Engineer: The surface our binder covers takes in a long helical stretch, the loop leading into it and a neighbouring strand. It belongs to a universal stress protein from Latilactobacillus, and the design is a helical minibinder of 91 residues.

Target sequence: MADNYQRILVGLDGSTIAQQAFEEAVAVAKRNRAALFIASIVPDNEYASVAVGASMQMIDAETAEAEKRVHEATRYAEEHGVTKVVPIVRVADPRRALAETLPVDYHIDLIMLGITGKGVIQRLLVGSVAQYVSRHATTNVMLVKQRTLQEPVATEEK

Starting binder: MSILELRKTFLRQRIEHQIEIVEKLLKNPLFARPEHKRQFYGFKAEFQDLLKQVKEAKNLEELEKVRQAYIRAKERFLRQADENAEELLSQ

The predicted pose of the binder on its target:
Amino acid sequence: MADNYQRILVGLDGSTIAQQAFEEAVAVAKRNRAALFIASIVPDNEYASVAVGASMQMIDAETAEAEKRVHEATRYAEEHGVTKVVPIVRVADPRRALAETLPVDYHIDLIMLGITGKGVIQRLLVGSVAQYVSRHATTNVMLVKQRTLQEPVATEEK
Amino acid sequence: MSILELRKTFLRQRIEHQIEIVEKLLKNPLFARPEHKRQFYGFKAEFQDLLKQVKEAKNLEELEKVRQAYIRAKERFLRQADENAEELLSQ
């Protein structure tokens, strides 16, 4: 394939790995002169009850945090040379949103995600969102692993 | 993207999600009573008007007024939805 990616979706969940995936997506978007779609998905409430008030308060708080993250990410991307940035905050199932809904709605040709999400992160584990997206997306997927500062000189200090 | 454009984008997305919630309630067979449907259609129309106001806001002050109107409308909607659900449980 000779063509570069032109419409790149990256997911943000507040984890260090997601931040690394985002910074890589900015570099790729700059290099390809691509549009960068920055999405933070607030998991929807799966409670069966109709006790809406407490659930909506939690969703509203998580939405505000997601908006803050996406705002900061948008500024970062623009400062680093990405000319078209599309901020997205959506209350939804993160797996379906990133694998199916957003790629269809925005005609995404590359999905970039951290290999794991929030919480404990290990090199041998693949988070449920990354696993789902890899298996179900019809769009190309790039999973970003935790970055290490690997230099031959560093082994001399160990 | 200006701060006005970004805040309009986020408020639009919040209101769009609220409309989706109302549409799901309109399709829920538990709320099939004509009175429940009439109330939910009224809220949907109100949220759609707020979307128009977000688009038309010319500055942060105008946008803040729309945001406050949205918060009040959302609070009224949630109360009405809770009351409707309580009516069904008391049957």

Analyst: Everything said here about structures and binding comes from computed predictions, not measurements.

Engineer: The first candidate is Q18M, in the binder's first helix, where glutamine only grazes target M56. Is predicted binding stronger or weaker?

Analyst: Neither; about equal. The methionine rests against target M56, as does binder H17 now, but the added packing seems to bring little. The starting design remains the running best.

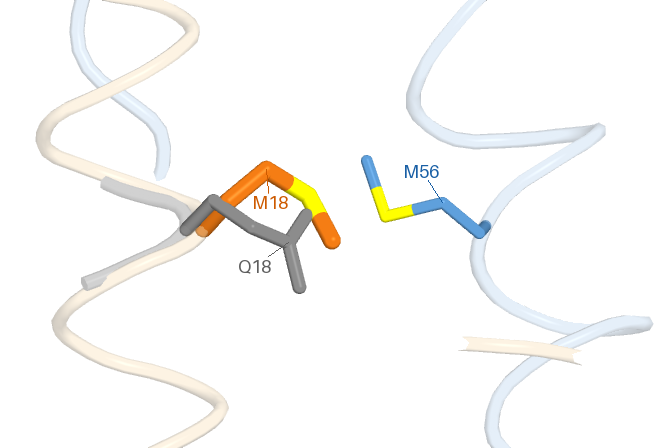
Q18M beside target M56, with the old side chain gray, the new one orange and the target's residues blue. In every panel, a dashed line is a polar contact in that particular model; the text goes by what most predictions agree on, which may be fewer bonds.

Engineer: Binder T9, in the first helix, brushes target P87, and L78, in the third, leans on target M56. Is T9S with L78Y a gain or a loss?

Analyst: Seemingly a large loss, with no reliable bound arrangement predicted. Tyrosine may be too bulky beside target M56, though the two substitutions can't be judged separately.

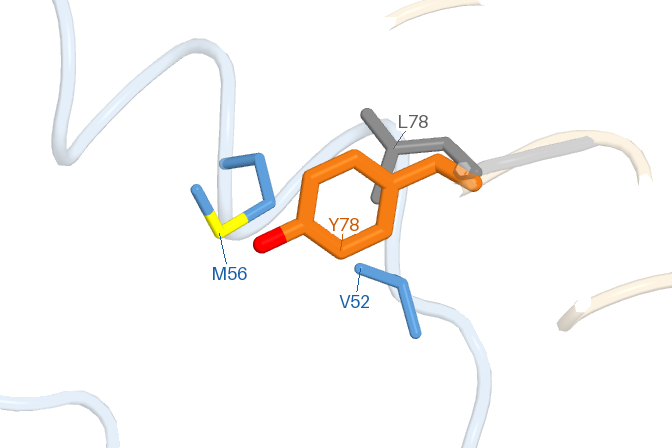
L78Y near target V52 and M56, with the variant laid onto the earlier design's pose.

Engineer: What is the effect of L78F alone, replacing that same leucine against target M56?

Analyst: Negative, in the prediction, and the binder's placement is again uncertain. Phenylalanine is still hydrophobic, so the spot probably suits leucine's shape better than a rigid ring.

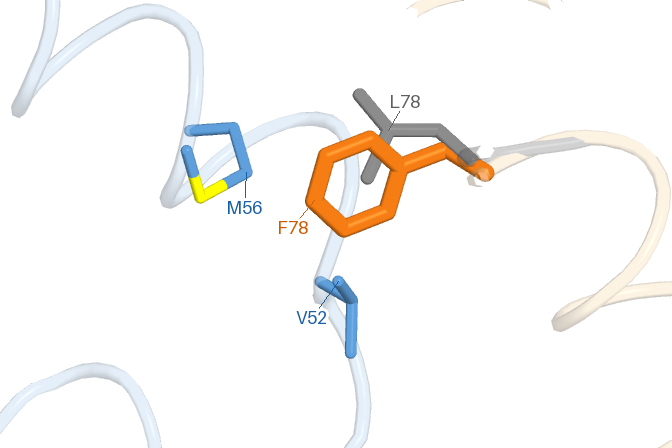
L78F with target V52 and M56.

Engineer: In the first helix, binder L6 touches target H71 and P87, and F10 sits among target E67, V70, P87 and V89. In the third, K74 forms a salt bridge with target D60. Would L6E, F10Y and K74L together strengthen the grip?

Analyst: No, the predicted grip is far weaker, and no dependable complex emerges. Making two hydrophobic contacts more polar and removing a charge pair could each contribute.

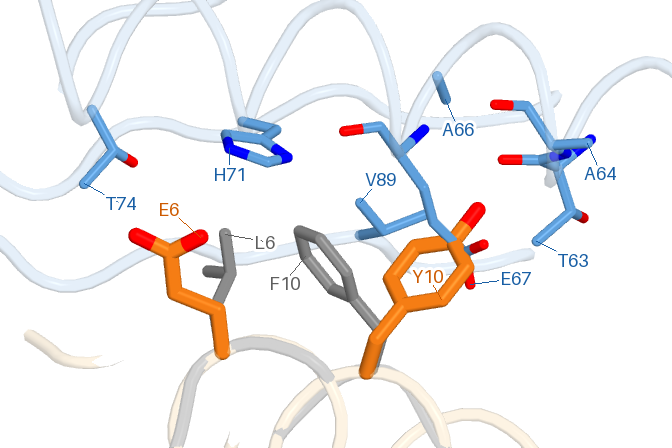
F10Y and L6E overlaid on the earlier pose, with target T63, A64, A66, E67, H71, T74 and V89.

Engineer: Binder I3, early in the first helix, hardly reaches target H71. Can I3E be regarded as beneficial?

Analyst: Yes, it is predicted to be. The glutamate hydrogen-bonds to target H71 and forms a salt bridge with target R75, so an acid appears to suit this basic patch. Binder M1 also gains a backbone hydrogen bond to target R75, and F10 now meets target H71. This becomes the running best.

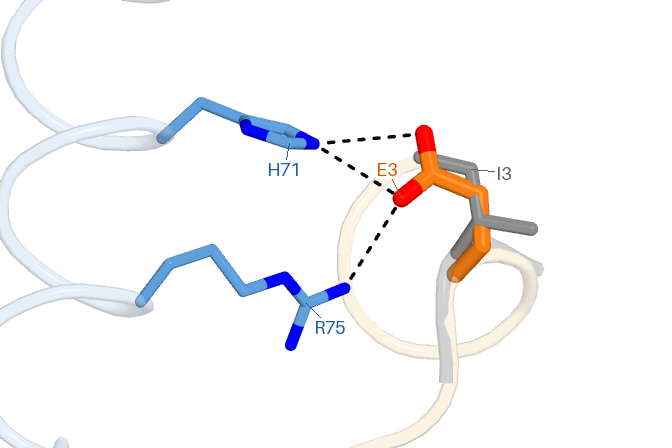
I3E with target H71 and R75.

Engineer: Binder F10 now lies against target E67, V70, H71 and V89. Pick the word for binding with F10H: stronger or weaker?

Analyst: Much weaker, as modelled, with no trustworthy placement. Histidine is smaller and more polar, and likely a poor cover for the target's two valines.

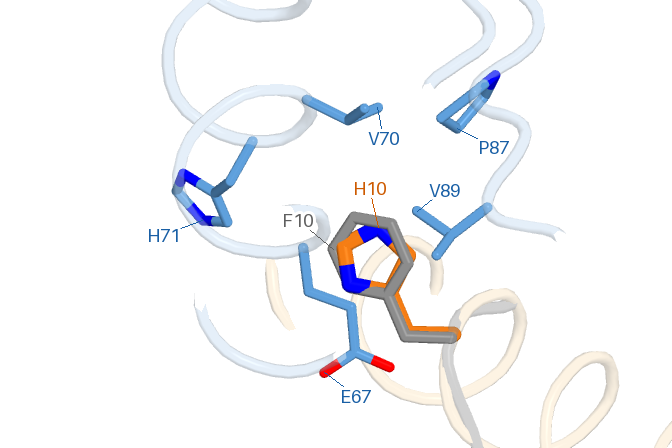
F10H overlaid on the earlier pose, with target E67, V70, H71, P87 and V89.

Engineer: Back to binder Q18 and its faint contact with target M56. In your view, is Q18Y a gain or a loss?

Analyst: A large predicted gain. Tyrosine lies against target M56 and D60 and hydrogen-bonds to the latter. Binder H17 and L78 pick up contacts with target M56 and G53 respectively, and binder D82 hydrogen-bonds to the backbone of target V52. Methionine offered only packing here, so a ring with a polar tip may be what counts. Q18Y is carried forward.

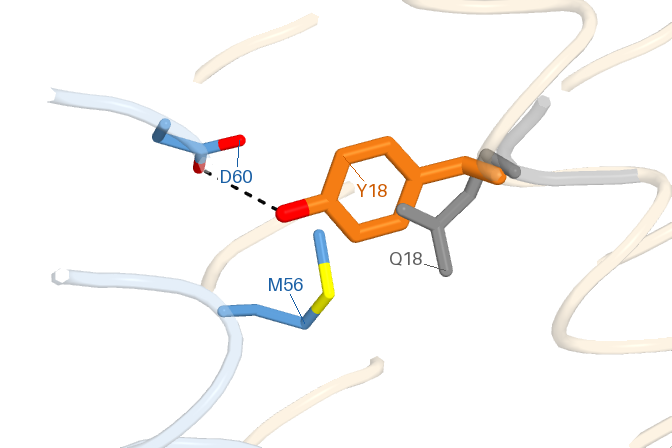
Q18Y with target M56 and D60.

Engineer: Along the first helix, E3 bonds with target H71 and R75, R7 has no lasting partner, and R14 forms salt bridges with target D60 and E67 while touching target T63. What is the effect of E3N, R7H and R14K?

Analyst: Strongly negative, by prediction, leaving no credible docking. Asparagine lacks the charge to pair with target R75, and lysine may span two acids less well than arginine, but no single cause is isolated.

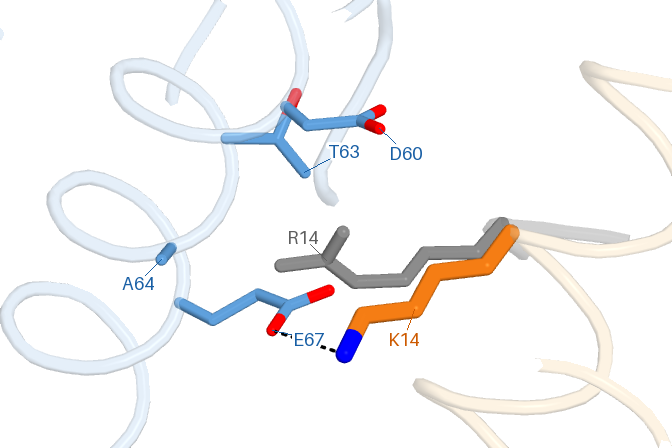
R14K with target D60, T63, A64 and E67.

Engineer: Would F10R, replacing the binder's ring among target E67, V70, H71 and V89, strengthen the grip?

Analyst: No, it greatly weakens the modelled grip, and the binder finds no settled position. Arginine could in principle pair with target E67, but the valines probably need a nonpolar partner.

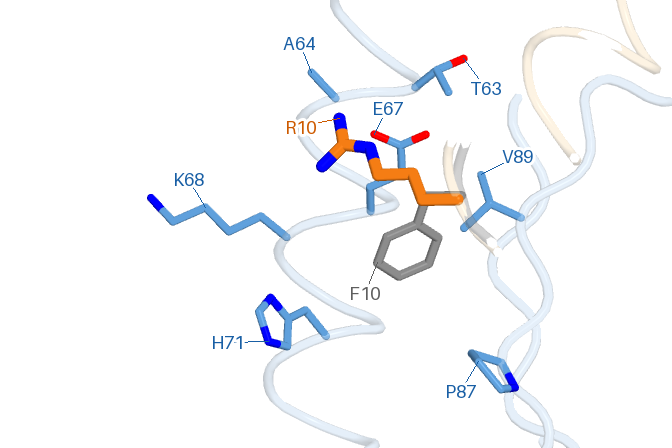
F10R overlaid on the earlier pose, with target residues including E67, H71, P87 and V89.

Engineer: Take E3A, F10T and R14K, which alter the binder's link to target H71 and R75, that same ring, and the bridge to target D60 and E67. Can the set be called beneficial?

Analyst: No, it is predicted to be very detrimental, with no reliable contacts to describe. Plausibly several anchors weaken at once, and their shares are unknown.

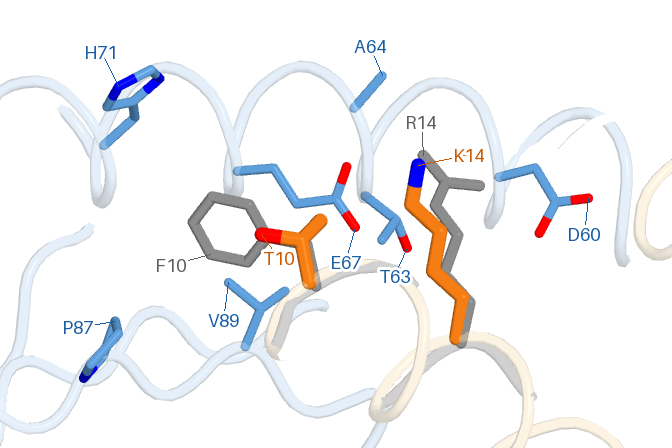
F10T and R14K overlaid on the earlier pose, with target residues including D60, E67, H71 and V89.

Engineer: Binder I21, in the first helix, touches target M56, while F31, in the following loop, has no consistent contact. With I21V and F31Y, is binding stronger or weaker?

Analyst: Stronger, as computed. Valine still reaches target M56, and tyrosine hydrogen-bonds to the backbone of target S49, though binder D82 loses its bond to target V52. The new hydroxyl may tie the two loops together, but valine could contribute too. Both join the running best.

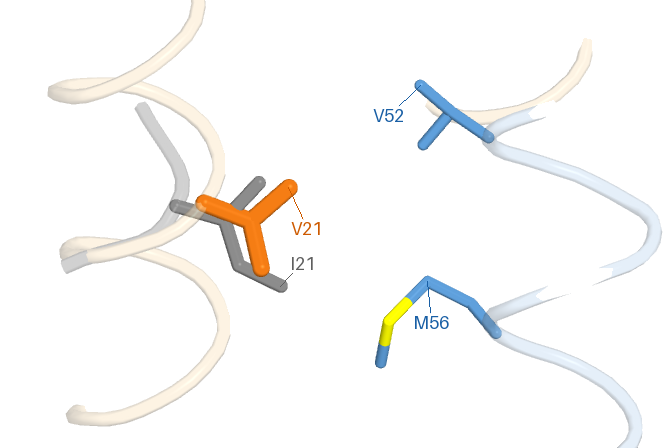
I21V with target V52 and M56.

Engineer: K74M replaces the third-helix lysine that pairs with target D60. A gain or a loss?

Analyst: A loss, the prediction suggests. Methionine only skims target D60, and binder L78 loses a contact with target V52. The side chains are of similar size, so the missing positive charge is the likely reason.

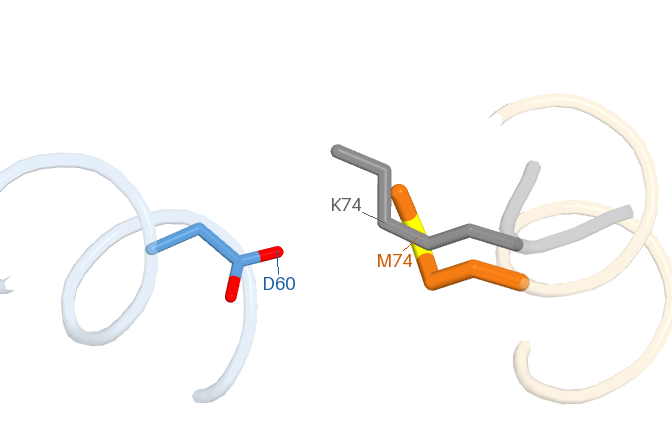
K74M with target D60.

Engineer: Binder R14 bridges target D60 and E67 and rests on target T63. D82, in the third helix, now hydrogen-bonds to the backbone of target G53. What effect do R14H and D82T have?

Analyst: Sharply negative, in the model. Both new residues make only glancing contact with those partners. Binder Y18 also loses its packing on target D60, Y31 its bond to target S49, and L78 its contact with target V52. The loosening seems to spread, though either substitution could start it.

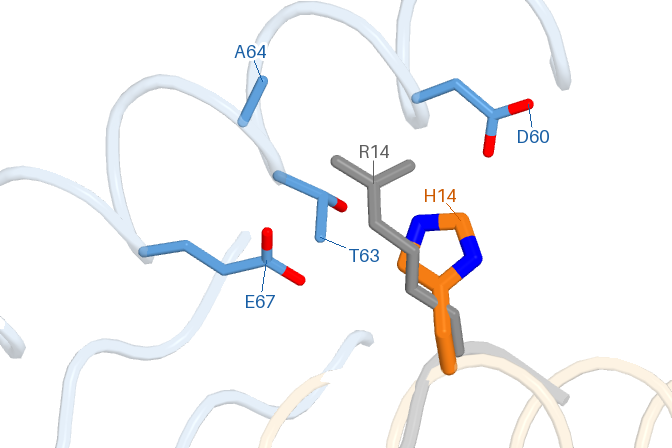
R14H with target D60, T63, A64 and E67.

Engineer: Binder E3 engages target H71 and R75, and Q13, in the same helix, hydrogen-bonds to the target strand's backbone at P87 and V89. Would E3K with Q13M tighten the hold?

Analyst: No, the hold is expected to weaken. Lysine finds no stable partner, while methionine settles against target I88 and V89. Binder M1 loses its bond to target R75, and F10 its contact with target H71. Repulsion between the lysine and target R75 is a plausible cause.

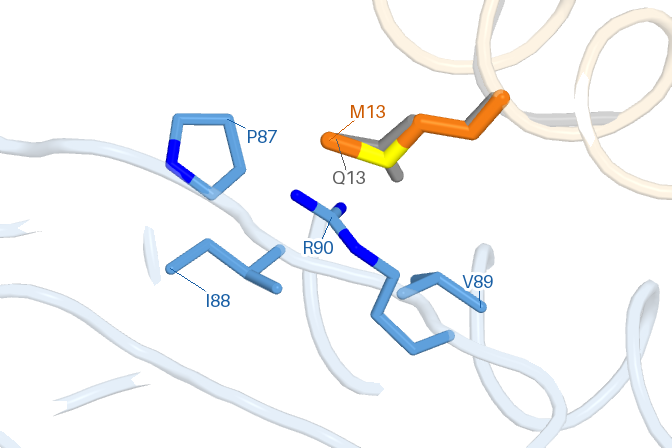
Q13M with target P87, I88, V89 and R90.

Engineer: In the first helix, T9 brushes target P87, Q13 bonds to the strand's backbone, and H17 touches target M56 and V91. Are T9I, Q13M and H17N beneficial together?

Analyst: No, they are inconsequential for predicted binding, and aren't kept. Isoleucine meets target P87, methionine meets target I88 and V89, and asparagine retains only target V91. Binder K24 gains contact with target Y47, while F10 loses target P87. Gains and losses may cancel. Q13M is tolerated in this company, which points suspicion at E3K in the previous candidate.

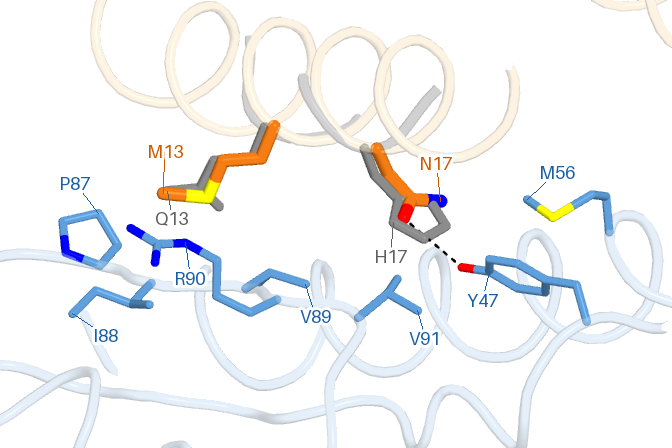
Q13M and H17N with target Y47, M56 and P87 through V91.

Engineer: Binder E3 bonds with target H71 and R75, L6 touches target H71 and P87, and Y18 engages target M56 and D60. Do E3L, L6M and Y18L make binding stronger or weaker?

Analyst: Weaker, by prediction. Binder L3 scarcely reaches target H71, and L18 keeps only target M56, while M6 adds target T74 to the old contacts. The lost polar bonds probably outweigh that extra packing.

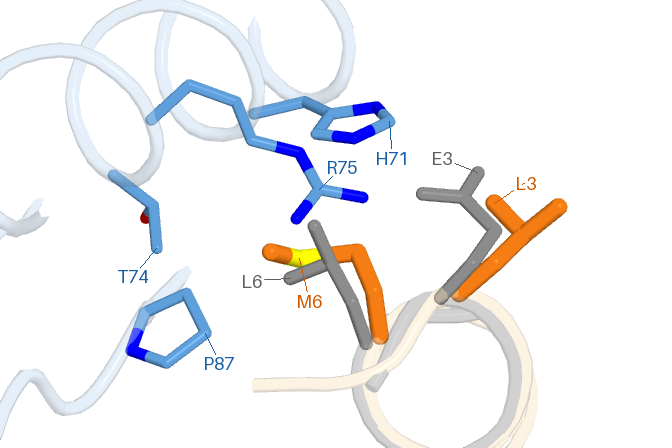
L6M and E3L with target H71, T74, R75 and P87.

Engineer: Binder Q13 bonds to the backbone of target P87 and V89, loop residue N28 hydrogen-bonds to target S49, and Q53, in the second helix, has no regular contact. What is the effect of Q13A, N28D and Q53K?

Analyst: Positive, as predicted, so all three are kept. Alanine just grazes target V89, aspartate keeps the bond to target S49, and lysine has no steady partner. Binder L25 gains target S49, while F10 loses target P87 and L78 loses target V52 and G53. These contacts don't explain the improvement.

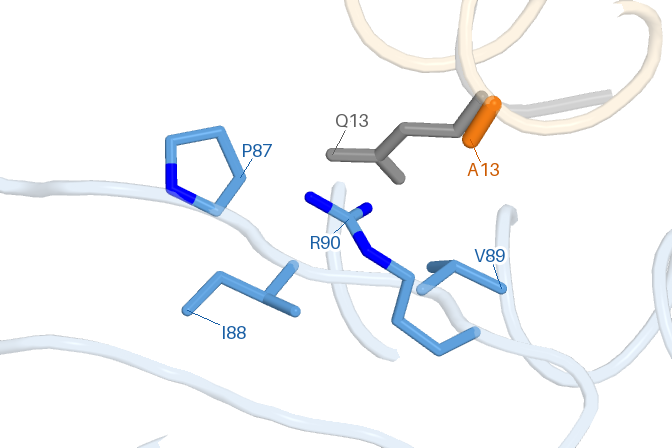
Q13A with target P87, I88, V89 and R90.

Engineer: Which design is best overall?

Analyst: That one, carrying I3E, Q13A, Q18Y, I21V, N28D, F31Y and Q53K. Its interface is confidently modelled, and its predicted binding is far better than the starting design's.

Final binder: MSELELRKTFLRARIEHYIEVVEKLLKDPLYARPEHKRQFYGFKAEFQDLLKKVKEAKNLEELEKVRQAYIRAKERFLRQADENAEELLSQ

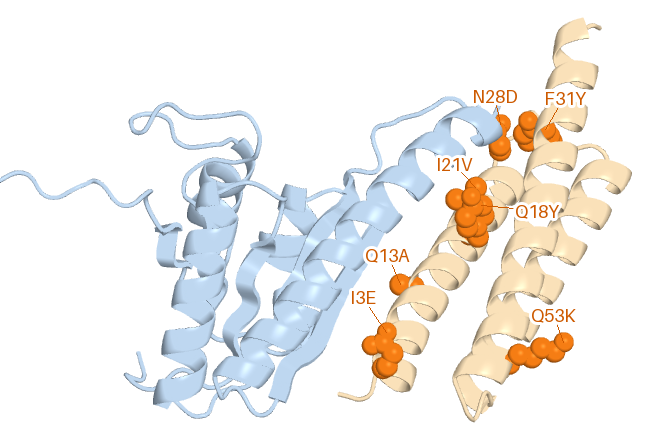
The final complex, with the target pale blue, the binder pale orange and side chains that differ from the start as orange spheres.

Engineer: So what does this target want from a binder?

Analyst: The predictions favor an acid at binder position 3, facing target H71 and R75, and phenylalanine at 10, over target V70 and V89. Around target M56 and D60, they favor tyrosine at 18, which both packs and hydrogen-bonds, leucine at 78 and a positive lysine at 74. Arginine at 14, between target D60 and E67, and tyrosine at 31, reaching target S49, also look useful, though that evidence comes from combined substitutions. The hydrogen bonds of binder Q13 appear dispensable.

They disfavor polar or charged replacements at 10, aromatic rings at 78 and removal of the salt bridges. Extra hydrophobic contact alone does little for predicted binding in these candidates, which fare better when packing comes with well-matched charges and hydrogen bonds.